# A nanobody against ribosomal protein bL25

The starting design is a 120-residue nanobody that lies across the strands and neighbouring helices of large ribosomal subunit protein bL25 from Myxococcota.

Target sequence: MEKIAIKAEVREKRGKGPARRLRAAGKLPGVVYGPGVDATPIALSPRALEAGLRTEKRRNQVFELELGETKHSVMVRDLLVHPVSRALLHVDFYVVSEDRPVHTSVPVVTKGRSRGVQRGGKLRQAIRTIDIVAAPSDIPASVVVDITNLDIGDSVYVESLELPANVKATSAPRQFVLGVEEDKRAAARAEAEAAGNGKK

Starting nanobody: QVQLQESGGGLVQAGGSLRLSCAASGSIFIIILAGWYRQAPGKEREQVAGITRFGYTNYADSVKGRFTISRDNDTVYLQMNSLKPEDTAVYYCAADLFDPESGELEFDYWGQGTQVTVSS

Folding the sequences together gives this model.
Amino acid sequence: MEKIAIKAEVREKRGKGPARRLRAAGKLPGVVYGPGVDATPIALSPRALEAGLRTEKRRNQVFELELGETKHSVMVRDLLVHPVSRALLHVDFYVVSEDRPVHTSVPVVTKGRSRGVQRGGKLRQAIRTIDIVAAPSDIPASVVVDITNLDIGDSVYVESLELPANVKATSAPRQFVLGVEEDKRAAARAEAEAAGNGKK
Amino acid sequence: QVQLQESGGGLVQAGGSLRLSCAASGSIFIIILAGWYRQAPGKEREQVAGITRFGYTNYADSVKGRFTISRDNDTVYLQMNSLKPEDTAVYYCAADLFDPESGELEFDYWGQGTQVTVSS
């Protein structure tokens, strides 16, 4: 499991109005909590967090939070972002371990060129993420669906997804994921053209 | 200007209960991270309870099972049951406050404190 290190400090003293000082020092406020770890206010440099969130794991990136002499494996539980500037304002870290499966969501991505789409069909993807449970090291960056052999009228449901080892879907098994549908506008035009074919 | 306002302190007999409240006054704010702290004479200030935006809590060992921190959108509460004379202290609310309109986050904001006295 590849972890990205983040150094943080406990915010040991609480005083009125230090928000501008912490930001001026380039620090991001946060909190870490989880089994065996009481909620602890922290301050950290946002650079390592931002770098980790740009990996293929995105919000599922596991970090090694270095808090003084103590280290915790953590994942982002919540991220508060400024509505205009998109600057990070606050982070919640949740402590994870390999012996406790994590419930999370991963993207559903496609590969290949659908036969149905090549024949004029339209790919419809109803869900862009699926809910899974897995140990932190087993969380994939995405679930890949090979759509090469999908033809018009074919559908993929959660139960038919090929999941990596030790990953279980918690979304409903019969939930529709994606399929190839007839393009109704193209079909209507073809019918109109066929109907007028002998009169030109 | 934002201010935290504690209420609910007072004098109570050992074994009794009190409920402290802490609300942000002024503009509308969201409480992101909050805690209750206490300081007895001659002792260092200690956190007795904390609560995150999403309801995750922590408690000092000395108050576990007797105190319960809770919150709604703009108010933080501390229910103190089975009070003991050693719980006598000034209790302070501290919080990180977020203004959703401006996107400003004020952290480590403290109230004035409220006295809790537990008689034997």

Numbering runs sequentially along each chain, with no antibody scheme. The nanobody's CDR1 rests against target V31, P41, L80 and H90, while CDR2 reaches Y33, D38 and D78. CDR3 covers the target's P18, A19, L22, P29 and L89 and forms salt bridges with its R11, R14 and R23.

All structures here are computed, and all outcomes are judged from those modelled interfaces rather than measured. Each round mutates the parent sequence, the best nanobody up to that point.

## The target's strands and their edges

Round 1 changes L to D at position 33, in CDR1, where leucine lies against target V31 and P41. The modelled interaction gets weaker, and the parent sequence stays. Aspartate gains a hydrogen bond to target H90, but it gives up the nonpolar contacts and sits near target D92, where like charges probably repel.

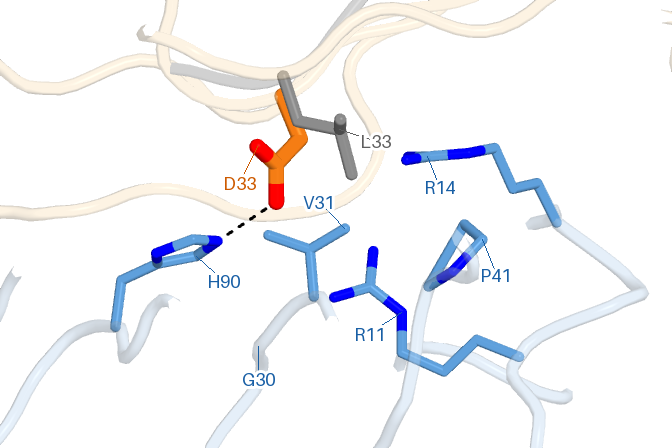
L to D at position 33 near target V31, P41 and H90, with the old side chain gray, the new one orange and target residues blue. In every panel, a dashed line is a polar contact in that particular model; some don't hold up in repeat predictions, and the text doesn't count them.

Round 2 changes G to L at position 103, a CDR3 glycine that only grazes target H82, P83 and L89. Computed binding goes up, and this variant becomes the parent sequence. Leucine settles against target H82 and P83, plausibly covering ring surfaces that glycine leaves exposed. Elsewhere, binder E104 gains a salt bridge to target R20 and binder Y56 a hydrogen bond to the target's G34 backbone.

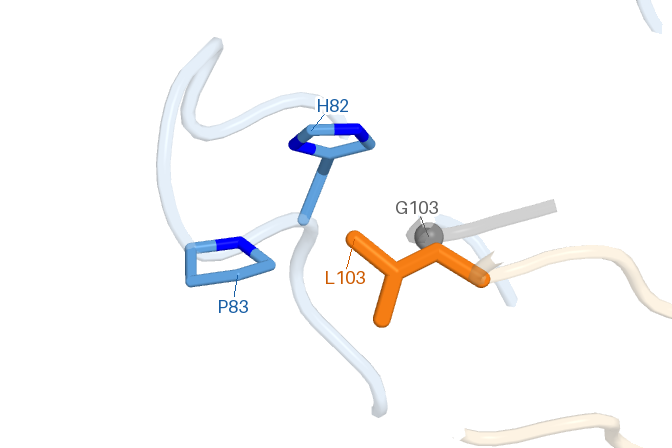
G to L at position 103, with target H82 and P83.

Round 3 pairs F to R at position 54 with F to G at position 98. The first phenylalanine, in CDR2, touches target R77 and D78; the second, in CDR3, touches L80 and L89. The variant is expected to be a weaker binder and is dropped. Binder R54 makes a salt bridge with target D78, but G98 has no lasting contact, and L103 slips off target H82 and P83. Lost nonpolar contact may outweigh the new charge pair, though neither mutation is tested alone.

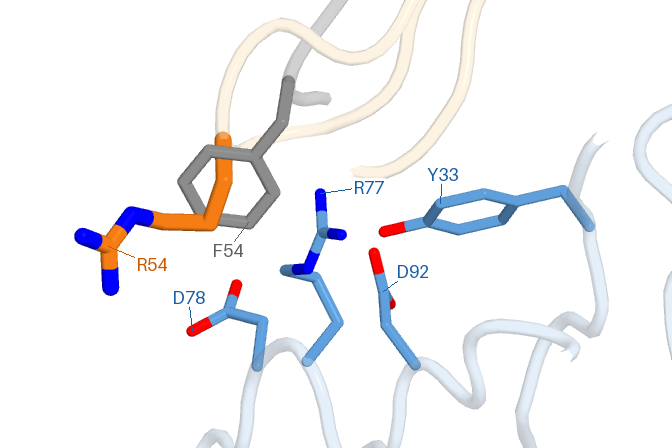
F to R at position 54, with target Y33, R77, D78 and D92.

## The helical patch and the loop around target P35

Round 4 changes F to K at position 107. This CDR3 phenylalanine nestles among target R11, A19, L22 and P29, with a backbone hydrogen bond to G17. Computed binding falls sharply, so the parent sequence is kept. Lysine retains the contact with target A19 but brings a positive charge close to R11. A largely nonpolar patch bordered by arginine is probably a poor home for it.

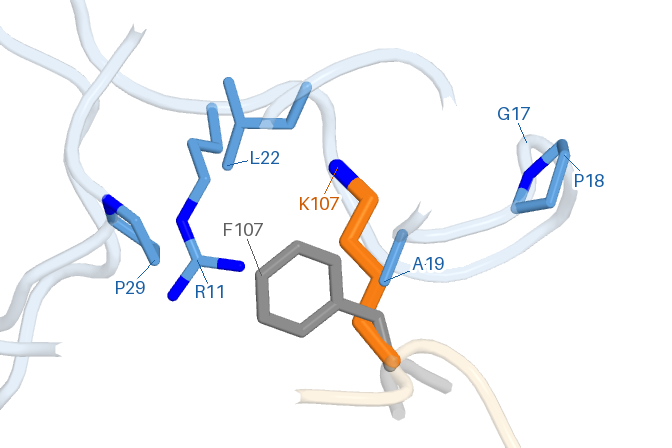
F to K at position 107, with target R11, A19, L22 and P29.

Round 5 changes N to Y at position 58, where the CDR2 asparagine leans on target D38. The modelled interaction becomes much weaker, and the mutation is discarded. The variant cannot be placed reliably on the target. The larger ring may not fit, but there are no dependable contacts to confirm this.

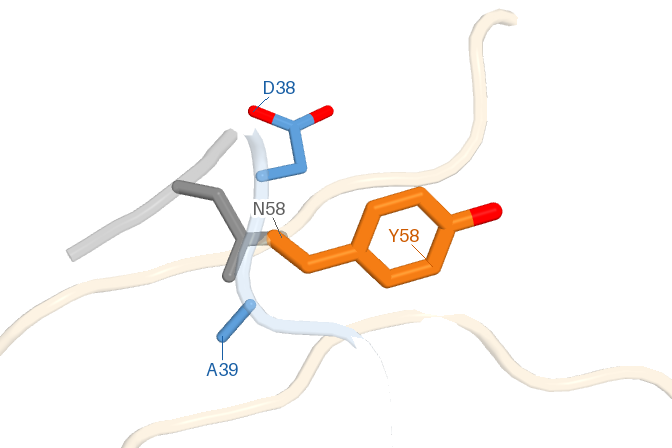
N to Y at position 58, with target D38 and A39.

Round 6 combines L to A at position 105 with F to Y at position 107, both in CDR3. The leucine touches target A19, P29 and H90 and forms a backbone hydrogen bond with A19, while the phenylalanine occupies the patch beside target L22. Computed binding goes down, leaving the parent sequence unchanged. The nanobody shifts: its A105 merely brushes target L89, and its Y107 touches P29 and hydrogen-bonds to the L89 backbone. Reduced cover around target A19 is a likely cost, which cannot be assigned to either mutation.

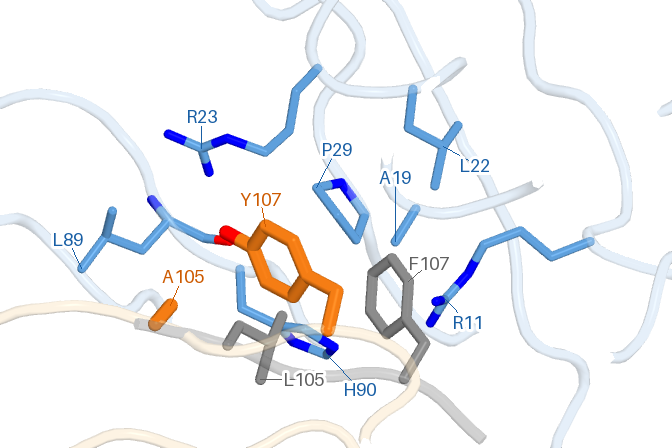
L to A at position 105 and F to Y at position 107, with target A19, L22, P29, L89 and H90.

Round 7 changes Y to L at position 56. This CDR2 tyrosine contacts target Y33, G34, P35 and Y94 and hydrogen-bonds to the G34 backbone. A far weaker binder is predicted, and it is not carried forward. No trustworthy binding orientation emerges. Leucine has no polar group to offer, which suggests that side-chain hydrogen bonding matters here.

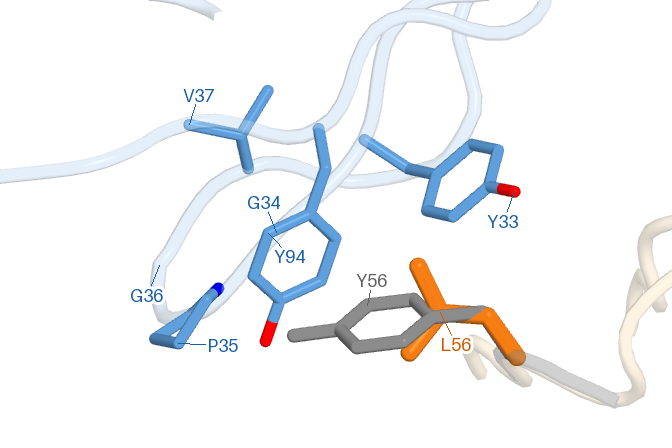
Y to L at position 56, with the variant overlaid on the parent's pose near target Y33, G34, P35 and Y94.

Round 8 changes T to H at position 52, a CDR2 threonine resting against target Y33. Computed binding drops steeply, and the parent sequence stands. The position of the nanobody becomes uncertain, so contacts cannot explain the result; histidine may simply be too large for the space.

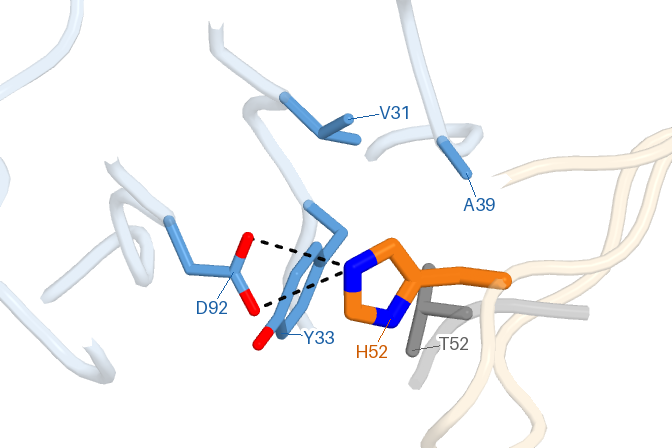
T to H at position 52, with target V31, Y33, A39 and D92.

Round 9 makes two mutations, L to N at position 33 and N to P at position 58, replacing residues that touch target P41 and D38, respectively. The modelled interaction is far weaker, and both are set aside. No reliable arrangement of the complex is found. Asparagine removes a nonpolar side chain and proline constrains the backbone, so either could be responsible.

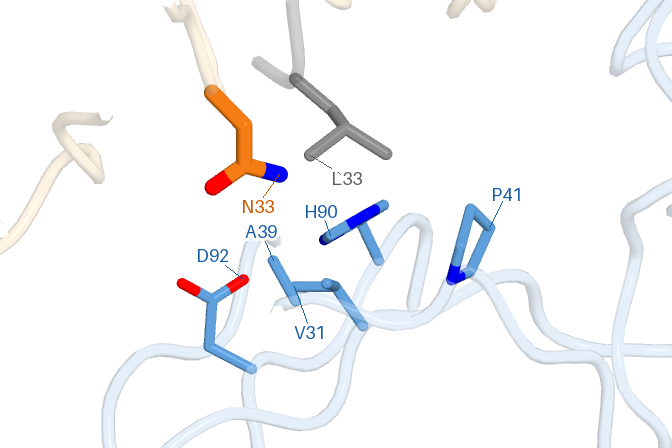
L to N at position 33, with target V31, P41, H90 and D92.

## CDR2 and CDR3 at either side of the site

Round 10 changes L to W at position 105, the leucine lying against target A19, P29 and H90. The variant is expected to bind more weakly and is not kept. Tryptophan reaches target R23, P29 and L89, but the backbone hydrogen bond to A19 disappears, as does the salt bridge from binder E104 to target R20. Its bulk probably displaces this stretch of CDR3.

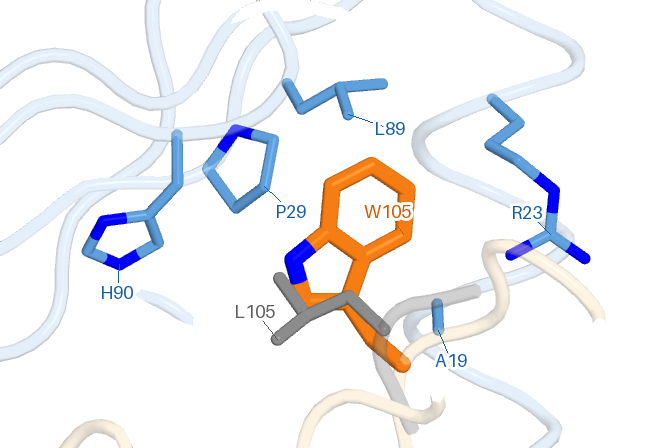
L to W at position 105, with target A19, R23, P29, L89 and H90.

Round 11 joins I to L at position 32 with Y to H at position 56. The CDR1 isoleucine touches target H90, and the tyrosine spans target Y33, G34, P35 and Y94, hydrogen-bonding to G34. The modelled interaction gets stronger, and both mutations enter the parent sequence. Binder L32 still meets target H90. Binder H56 contacts target Y33 and G34 and hydrogen-bonds to the backbones of G34 and V37. Its compact polar ring may suit this loop, but the credit belongs to the pair.

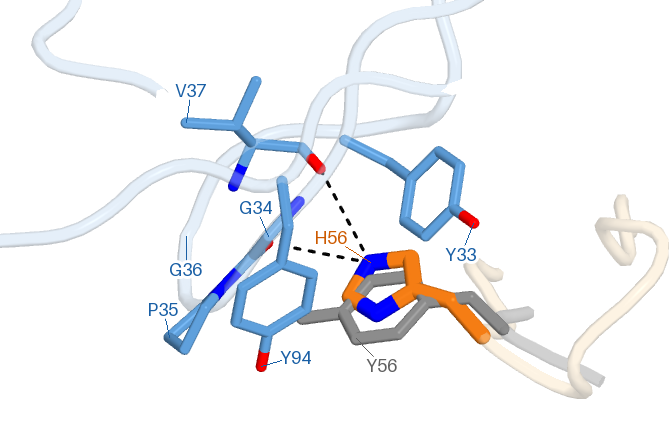
Y to H at position 56, with target Y33, G34, P35, V37 and Y94.

Round 12 changes S to D at position 102, a CDR3 serine with no persistent target contact. Computed binding is essentially unchanged, so serine stays. Aspartate also finds no partner, which probably explains why the added charge does little.

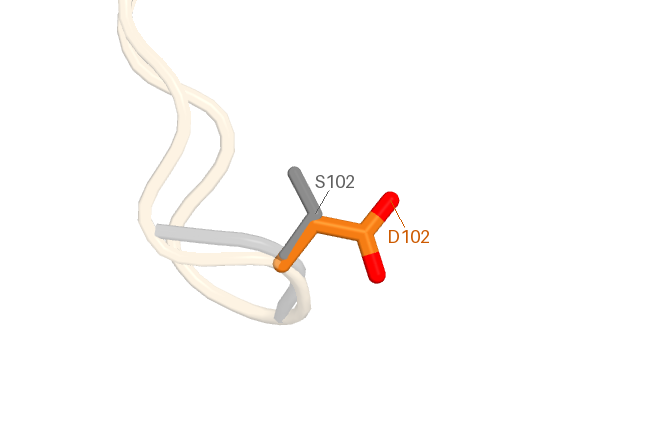
S to D at position 102, with no target residue near enough to be drawn.

Round 13 couples H to Y at position 56 with F to L at position 98. The histidine bonds to the target's G34 and V37 backbones, and the phenylalanine covers target L80 and L89. The modelled interaction holds about level, and the parent sequence is retained. Binder Y56 keeps the bond to target G34 and regains Y94, while L98 only skims L80. Binder N58 gains a hydrogen bond to the target's A39 backbone, so gains and losses may cancel.

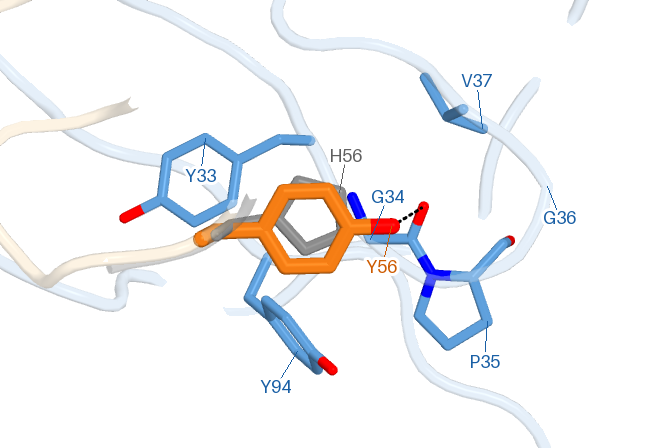
H to Y at position 56, with target Y33, G34, V37 and Y94.

Round 14 brings together H to N at position 56 and L to I at position 105. The histidine lies along target Y33 and G34, bonding to G34 and V37, and the leucine now touches A19. The variant is expected to bind about equally well and is not adopted. Binder N56 touches target Y33 and hydrogen-bonds to R77. Binder I105 contacts target A19, L89 and H90, restoring the backbone bond to A19. Each replacement seems to preserve the essential chemistry, polar at 56 and aliphatic at 105.

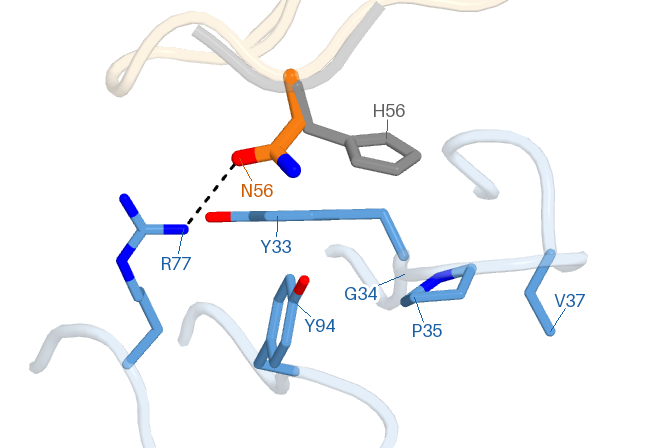
H to N at position 56, with target Y33, G34, V37 and R77.

Round 15 changes F to L at position 107, where the ring sits against target R11, A19, L22 and P29. Computed binding rises, and the mutation is kept. Leucine contacts target P18, A19 and P29, while binder W110, in the framework, gains contact with target K13. A smaller side chain that remains nonpolar may let this region seat more comfortably.

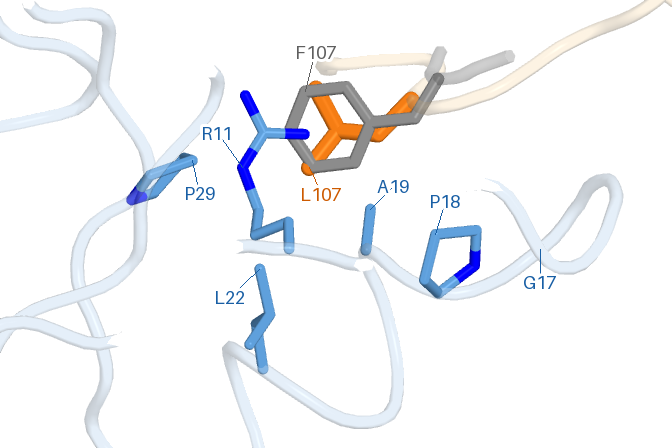
F to L at position 107, with target R11, P18, A19, L22 and P29.

## The interface as a whole

The best design is that of round 15, carrying L32, H56, L103 and L107. It is expected to be a much stronger binder than the starting nanobody, and its interface is modelled with confidence.

Final nanobody: QVQLQESGGGLVQAGGSLRLSCAASGSIFIILLAGWYRQAPGKEREQVAGITRFGHTNYADSVKGRFTISRDNDTVYLQMNSLKPEDTAVYYCAADLFDPESLELELDYWGQGTQVTVSS

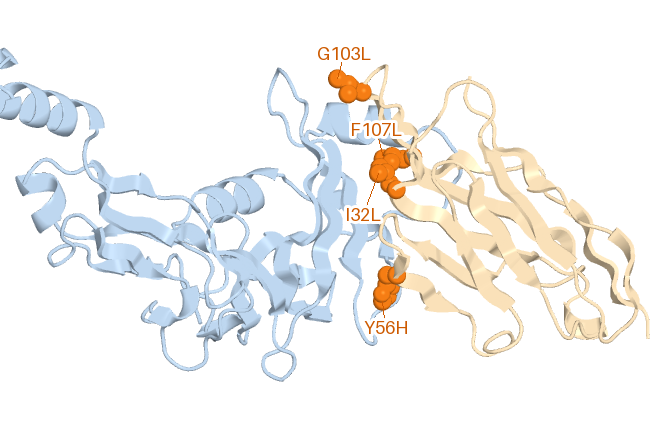
The final complex, with the target pale blue, the binder pale orange and side chains that differ from the start as orange spheres.

The predictions favor nonpolar side chains across much of this site. Binder L33 covers target V31 and P41, L103 covers H82 and P83, and L107 covers P18, A19 and P29. Binder F54 and F98 lie against target R77 and L80, respectively, though they are only varied in pairs. A medium-sized aliphatic residue appears to suit position 105.

In CDR2, the models favor a hydrogen-bonding side chain at 56, near target Y33, and keeping the small T52 and N58. Binder R53, D96 and E104 pair with target D78, R11 and R23, and binder D108 bonds to the target backbone from R14 to K16, although none of these is tested by mutation.

The predictions argue against a negative charge at binder position 33 near target D92, a positive charge at 107 near target R11, leucine at 56, and bulky rings at 52, 58 or 105.